# Substitutions in a minibinder against a DUF2716 domain-containing protein

The target is a DUF2716 domain-containing protein from Actinomycetes.

Target sequence: MSVETLGYSEHRQVWHRFYADFAFRPSTDRFQWPGISEPSGSVTWSLTALDDDPEYRLDRLVSVVRRGLTACADELYALDWHHDAYRFPTAAKDWPLSPFPDGDYYIYLTPDFRLGTFGHPWEYTLCVFGEALVTAISAELTEVLGEPLRRSA

Starting binder: FEALRPLASDGNPRVRRILRNFLEKYIAYHERYKARGEPPPSPPPRSEEEREREYRQAQEILAELEAQ

The two are predicted to dock like this:
Amino acid sequence: MSVETLGYSEHRQVWHRFYADFAFRPSTDRFQWPGISEPSGSVTWSLTALDDDPEYRLDRLVSVVRRGLTACADELYALDWHHDAYRFPTAAKDWPLSPFPDGDYYIYLTPDFRLGTFGHPWEYTLCVFGEALVTAISAELTEVLGEPLRRSA
Amino acid sequence: FEALRPLASDGNPRVRRILRNFLEKYIAYHERYKARGEPPPSPPPRSEEEREREYRQAQEILAELEAQ
């Protein structure tokens, strides 16, 4: 299996579910951020550390997130708000989006919507959810990005 | 897309870079689906008139960014 762009019907169904399950309300108004109901047990980091040593930190961030997702799932949705959406195996050599938001809201999700990452382009944060993923990557993410901004109970 | 316009003059170069990436990708996305003659599947559902308005707004904001 390779990276597949979602067809019209599945694309709309996946986003409809994301809007509903996460109460997605995107906004450029900082008082409305993060614009989702962050799942219980999630942890969110600021990505501003990437500004300081971008070459090394970006490589490290990408490695940490992809290894964690690969350890927790065989297949993911990749969602880019306003653009194509994808379904792909975590064994794929090239993933369809970066794990950090670099243009819009970038989201990786397991097909059951219970584990993944939510990248906020304007707050410049990465929310990690799903107990297995949080456990697998929190220490390394903290090493790369600094202390979390917030945790959701 | 009108809420994005103030970001074109944001003092933070990271914000302007992210906005540029969004606009360039969105314009290409719009043009691709227009060439195919199919509505894009991306949310939210929009009329053809609304999509064309967003396309024009994206082009205008990108031009503002490039004028910096």

All structures and binding outcomes here are computed, and none is measured.

## Mutant 1: R17M/P41Y

The R17M/P41Y substitutions are predicted to reduce affinity sharply. In binder helix 2, M17 cannot keep arginine's salt bridge to target D102, and binder N21 also loses a hydrogen bond to that aspartate. In the binder loop, Y41 adds target G7 to proline's contacts with Y8 and H11. Weaker pairing with D102 may be the cost, though neither substitution is isolated. The starting binder remains the working design.

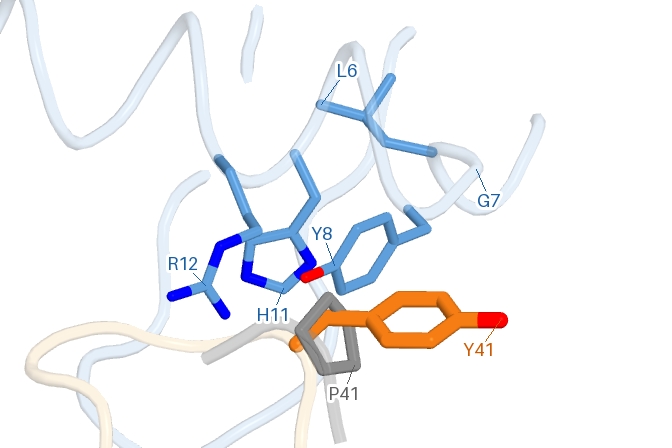
P41Y near target G7, Y8 and H11, with the old side chain gray, the new one orange and target residues blue. In every panel, a dashed line is a polar contact in that particular model; a bond that most other predictions lack is treated as absent in the text.

## Mutant 2: F22V

For F22V, modelled binding worsens greatly. F22, in binder helix 2, lies against target H82, H83, G103 and D104. Valine picks up target W122 but loses both histidines, suggesting that a short, β-branched side chain fills this site poorly. F22 stays.

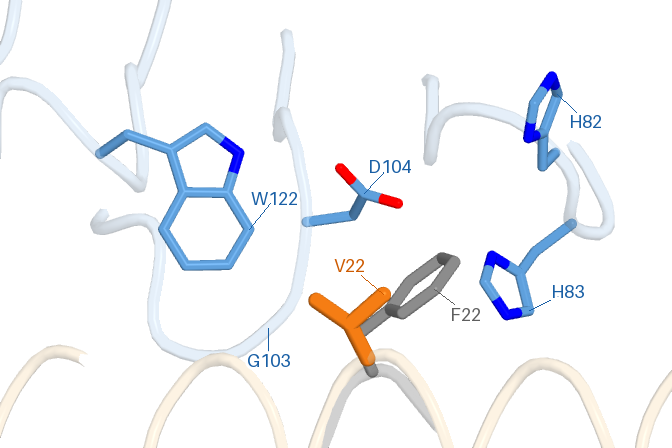
F22V among target H82, H83, G103, D104 and W122.

## Mutant 3: P40I

The P40I variant is predicted to bind better. Either residue at this loop position only grazes target Y8, but neighbouring binder P39 now rests against that ring. The benefit may come from how the loop settles without proline's constraint. P40I enters the working design.

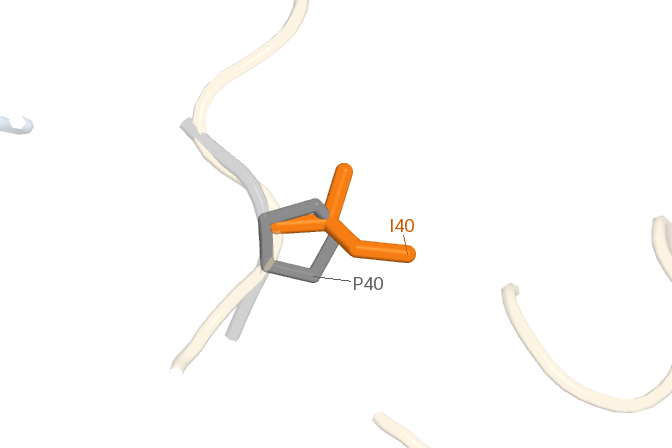
P40I, with no target residue close enough to draw.

## Mutant 4: K25R/K34R/P44F/P45E

The K25R/K34R/P44F/P45E substitutions strongly reduce computed affinity. Binder R25 repeats lysine's contacts with target D80, H83 and Y106, and position 34 stays off the interface. In the loop, F44 reaches target Y19 and E45 pairs with target R12, while binder S42 leaves target H82. Removing adjacent prolines may loosen the loop more than the new contacts repay. None is kept.

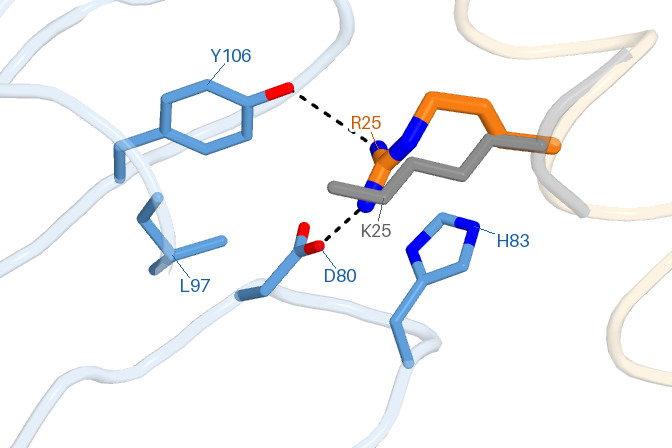
K25R near target D80, H83, L97 and Y106.

## Mutant 5: K25R/I40L

With K25R/I40L, predicted binding worsens. Binder R25 preserves the salt bridge to target D80 and the contacts with H83 and Y106. Binder L40, like isoleucine, only brushes target Y8. The contacts do not explain the decline, and the working design stands.

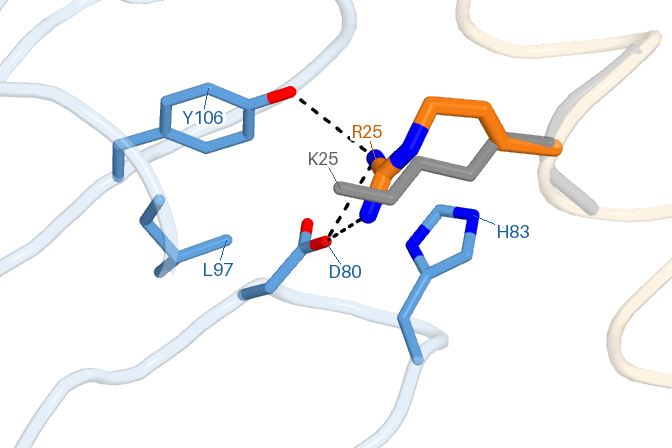
K25R beside target D80, H83 and Y106.

## Mutant 6: Y29W/P39A

The Y29W/P39A variant is expected to bind far worse. In helix 2, W29 still meets target H82 and H83 and now hydrogen-bonds to D84, but binder R32 loses its salt bridge to that aspartate. A39 retains the contact with target Y8. The bulky indole may disturb charge pairing, or alanine may slacken the loop. Both are dropped.

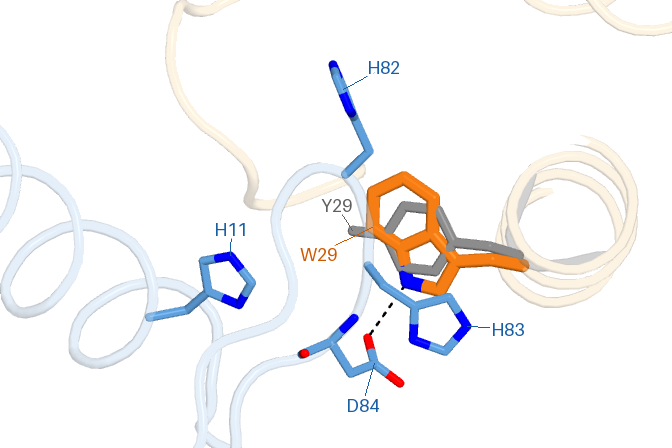
Y29W near target H11, H82, H83 and D84.

## Mutant 7: S42H

The S42H substitution greatly reduces predicted affinity. The loop serine touches just target H82, whereas histidine also reaches H11, W15 and W81 and adds hydrogen bonds. Meanwhile, binder P43 shifts from target Y19 to H16. The larger ring plausibly pushes the loop out of place despite its extra contacts. S42 stays.

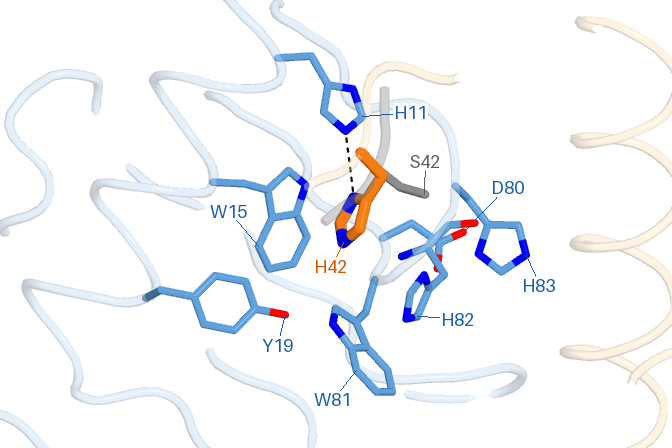
S42H among target H11, W15, W81 and H82.

## Mutant 8: N21Q/P45Q

For N21Q/P45Q, computed binding worsens. N21, in binder helix 2, hydrogen-bonds to both the backbone and side chain of target D102, while the longer glutamine merely leans on it. Loop residue Q45 gains a hydrogen bond to target R12, which proline hardly reaches. Losing asparagine's fit seems the likelier cost, but the effects are not separated. Neither is kept.

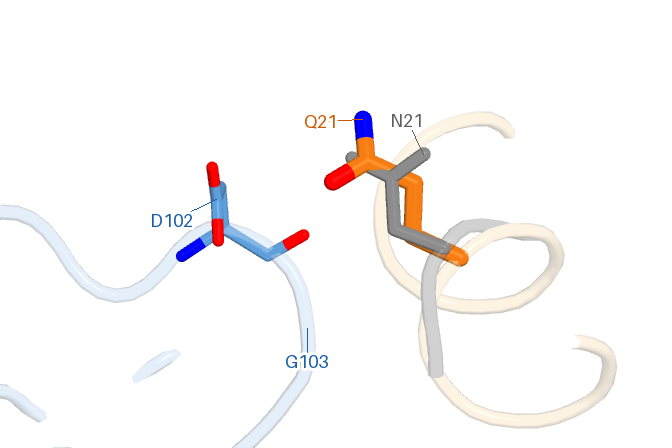
N21Q beside target D102 and G103.

## Mutant 9: F1M/L4Y/F22W/I40L

The F1M/L4Y/F22W/I40L variant is predicted to bind about as well as the working design. At the binder's N-terminus, M1 releases target H82, and Y4 in helix 1 trades target W122 for T28. Binder W22 leaves target H82 but hydrogen-bonds to D104, while binder L40 remains peripheral. Gains and losses may cancel, and the working design is unchanged.

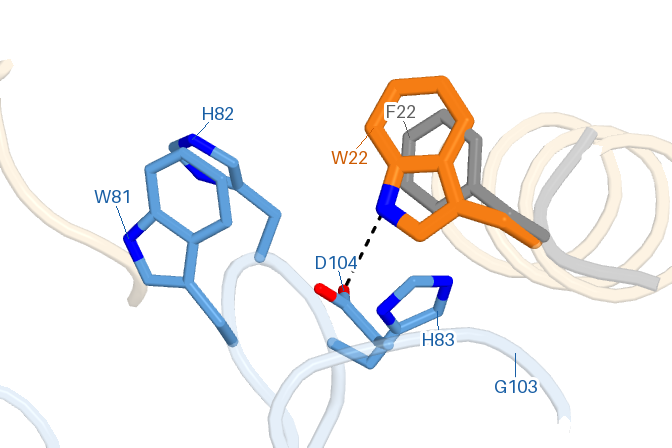
F22W near target H82, G103 and D104.

## Mutant 10: S42E/P44F

The S42E/P44F substitutions cut modelled affinity sharply. Binder E42 gives up serine's contact with target H82 and bonds through its backbone to target R12. F44 reaches target H16 and Y19, where proline had no lasting contact, and binder P43 loses Y19. Larger side chains again appear to rearrange this loop unfavourably. Both are discarded.

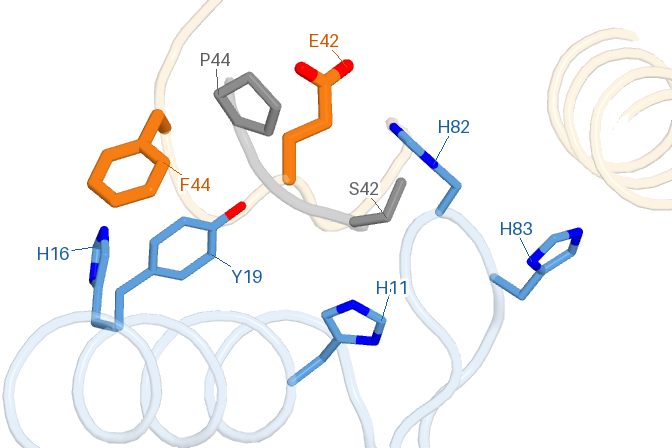
S42E/P44F near target H11, H16, Y19 and H82.

## Mutant 11: F22L/Y26L/P41A/P43D

With F22L/Y26L/P41A/P43D, predicted binding worsens. Binder L22 turns toward target W122 and L26 toward target H83, and both, along with binder Y29, lose target H82. In the loop, A41 adds a backbone hydrogen bond to target H11, and D43 bonds to target Y19, W81 and H82. Uncovering H82 or burying a carboxylate among aromatic rings could outweigh those bonds. None is carried forward.

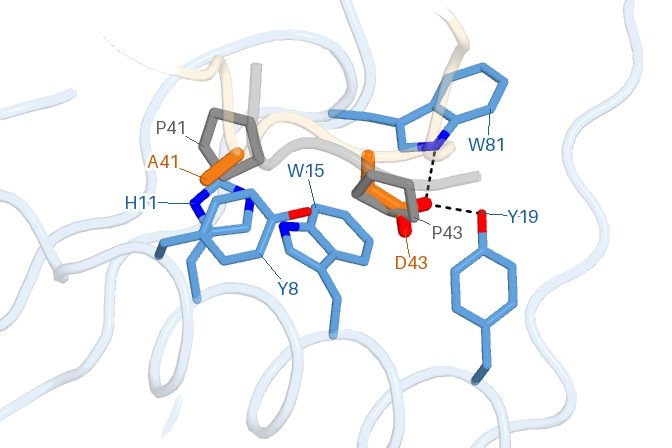
P43D/P41A near target Y8, H11, W15, Y19 and W81.

## Mutant 12: F1M/L4Y

The F1M/L4Y variant is expected to bind better. M1 loses phenylalanine's contact with target H82, but Y4 keeps leucine's contact with target W122 and extends to T28. The broader reach of tyrosine is a plausible cause, although M1 may contribute. The comparison with mutant 9 suggests that F22W/I40L offsets this gain there. F1M/L4Y joins the working design.

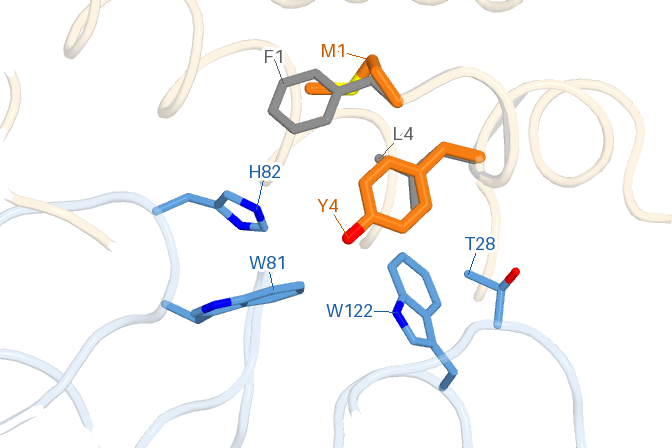
L4Y/F1M near target T28, W81, H82 and W122.

## Mutant 13: L7Q/I40V

The L7Q/I40V substitutions markedly reduce computed affinity. L7, in binder helix 1, spans target T28 and W122, whereas polar glutamine keeps only W122. V40 still only skims target Y8, and binder S42 slips off target H82. Poorer hydrophobic cover, a shifted loop or both may be responsible. L7 and I40 stay.

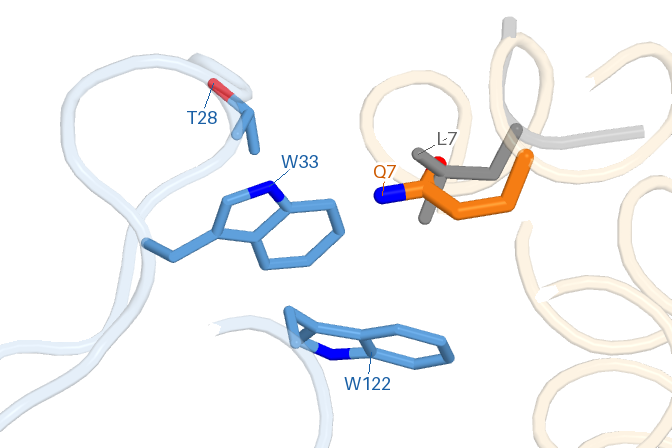
L7Q near target T28, W33 and W122.

## Mutant 14: I18K/S42H

For I18K/S42H, modelled binding worsens greatly. I18, in binder helix 2, nestles against target G103, W122 and Y124. Lysine abandons G103 and Y124 to pair with target D102, which loses its salt bridge to binder R17 and its backbone bond to binder N21. H42 again reaches target H11, W15 and W81. Since S42H alone is very damaging, lysine's share is uncertain. Neither is retained.

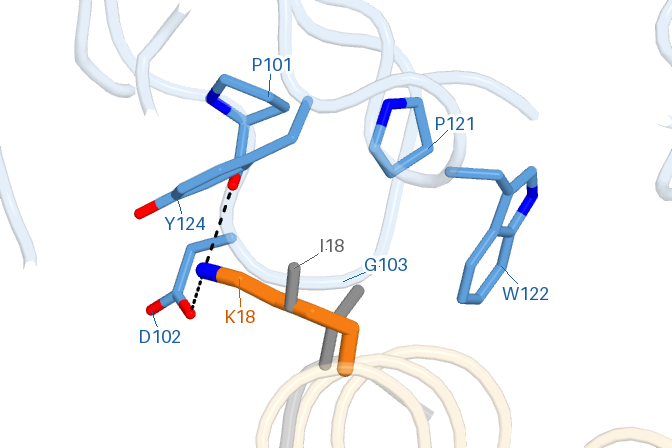
I18K among target P101, D102, G103, W122 and Y124.

## Mutant 15: L7V/R14D

The L7V/R14D variant is predicted to bind worse. The shorter V7 holds target T28 but no longer reaches W122. In binder helix 2, R14 forms a salt bridge with target D51 and lies against Y124, whereas aspartate loses both and puts a negative charge near D51. Repulsion and lost packing may each contribute. The working design stands.

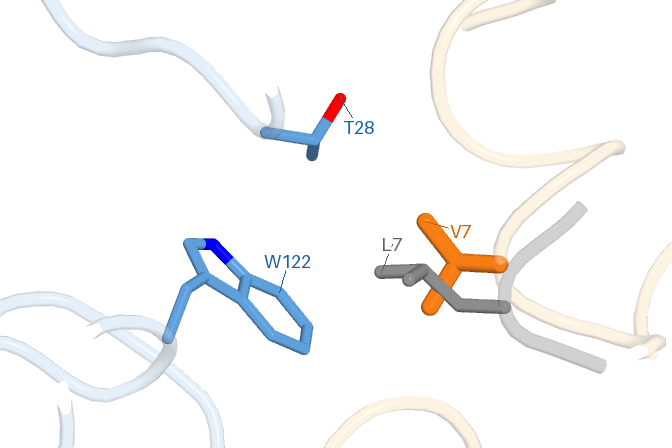
L7V beside target T28 and W122.

## Mutant 16: F22L/Y26F/Y29R/P43Y

The F22L/Y26F/Y29R/P43Y substitutions enhance predicted affinity. Binder L22 exchanges target H82 for W122, but F26, unlike L26 in mutant 11, keeps a ring against H82. Both backbones hydrogen-bond to target H83. R29 leaves H82 and forms a salt bridge with target D84. Y43 retains proline's contacts with target W15 and Y19, adds R12 and hydrogen-bonds to H16.

Elsewhere, binder Y4 gains a hydrogen bond to target D104, while binder R17 and N21 lose their bonds to the side chain of target D102. Charge pairing and wider aromatic packing plausibly outweigh these losses, though no single substitution can be credited. All four enter the working design.

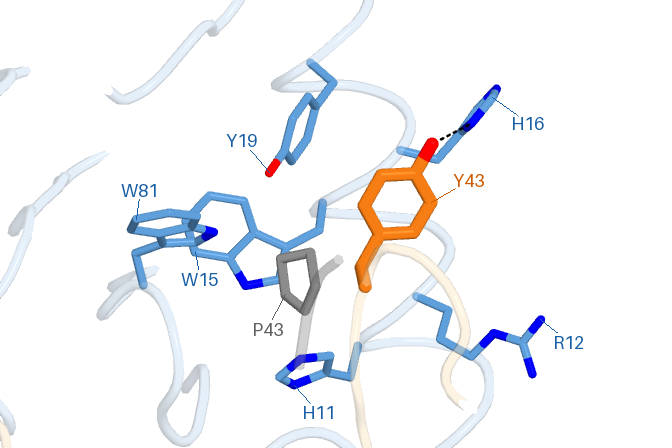
P43Y among target R12, W15, H16 and Y19.

## Mutant 17: L7I/L19T/R32G/P41L

With L7I/L19T/R32G/P41L, computed binding worsens. Binder I7 keeps target T28 and W122, and position 19 remains at the fringe of W122. G32 removes a salt bridge to target D84 and may destabilize helix 2. L41 adds target G7, while binder P39 loses target Y8. R32G is a reasonable but unproven suspect, and none is kept.

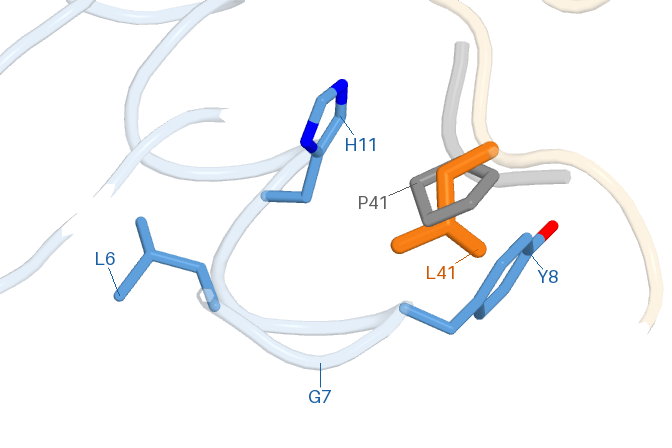
P41L near target L6, G7, Y8 and H11.

## Mutant 18: P45D

The P45D variant is expected to bind about equally well. Aspartate keeps the loop's contact with target R12 and adds a hydrogen bond to target Y8. That bond may only repay the cost of shedding water. P45 stays.

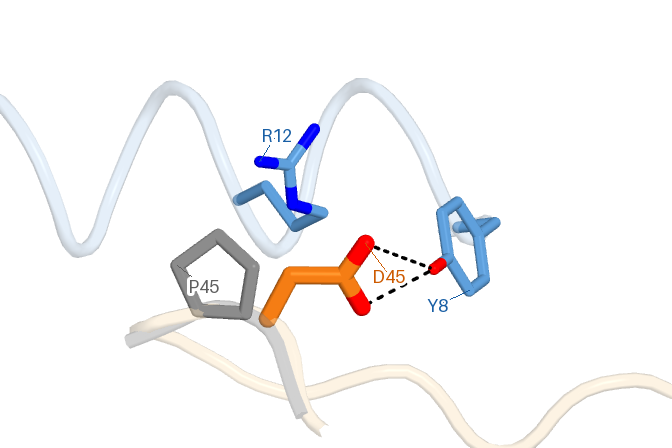
P45D beside target Y8 and R12.

## Mutant 19: L22M

The L22M substitution is neutral for predicted affinity. Methionine keeps target G103 and D104 and exchanges packing against W122 for H82 and H83. Either hydrophobic side chain seems long enough to fill the site. L22 stays.

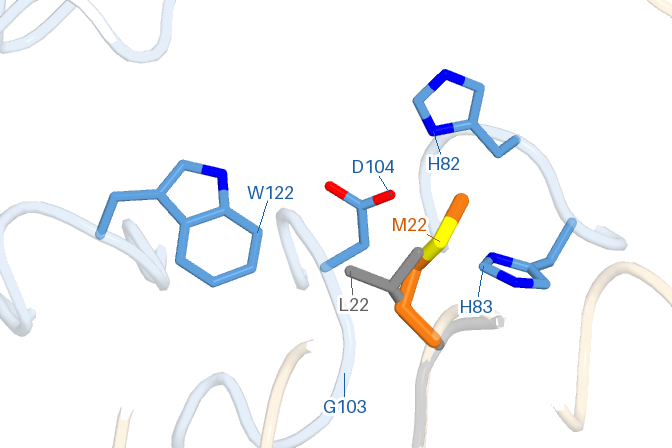
L22M among target H82, H83, G103, D104 and W122.

## The final design

The best design is mutant 16, which carries F1M/L4Y/F22L/Y26F/Y29R/P40I/P43Y and is predicted to bind far better than the starting binder.

Final sequence: MEAYRPLASDGNPRVRRILRNLLEKFIARHERYKARGEPIPSYPPRSEEEREREYRQAQEILAELEAQ

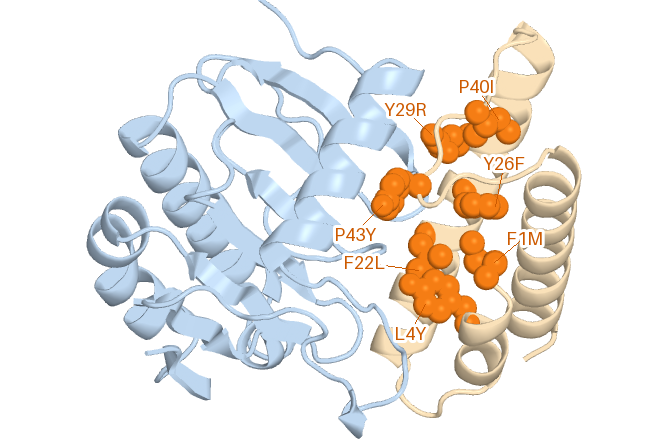
The final complex, with the target pale blue, the binder pale orange and side chains that differ from the start as orange spheres.

## What this target wants from a binder

The predictions favour hydrophobic cover around target W122, supplied by binder Y4, L7 and I18. Beside target G103 and D104, binder position 22 suits leucine or methionine, and valine fares far worse than phenylalanine. An aromatic residue at binder position 26 keeps target H82 covered.

They also favour complementary partners for the target's aspartates: binder R14 for D51, K25 for D80, R29 and R32 for D84, and N21 for the backbone of D102. Most of these preferences are inferred from contacts and combined substitutions.

In the binder loop, the favoured arrangement is isoleucine at 40, a small serine at 42 and tyrosine at 43 against target W15, H16 and Y19, with prolines retained at 39, 41 and 44. Position 45 tolerates aspartate.

The predictions argue against enlarging binder residue 42, shortening or making polar the side chains over target W122, and placing an acid beside target D51. Extra contacts alone are a poor guide, since several mutants gain them and still lose modelled affinity.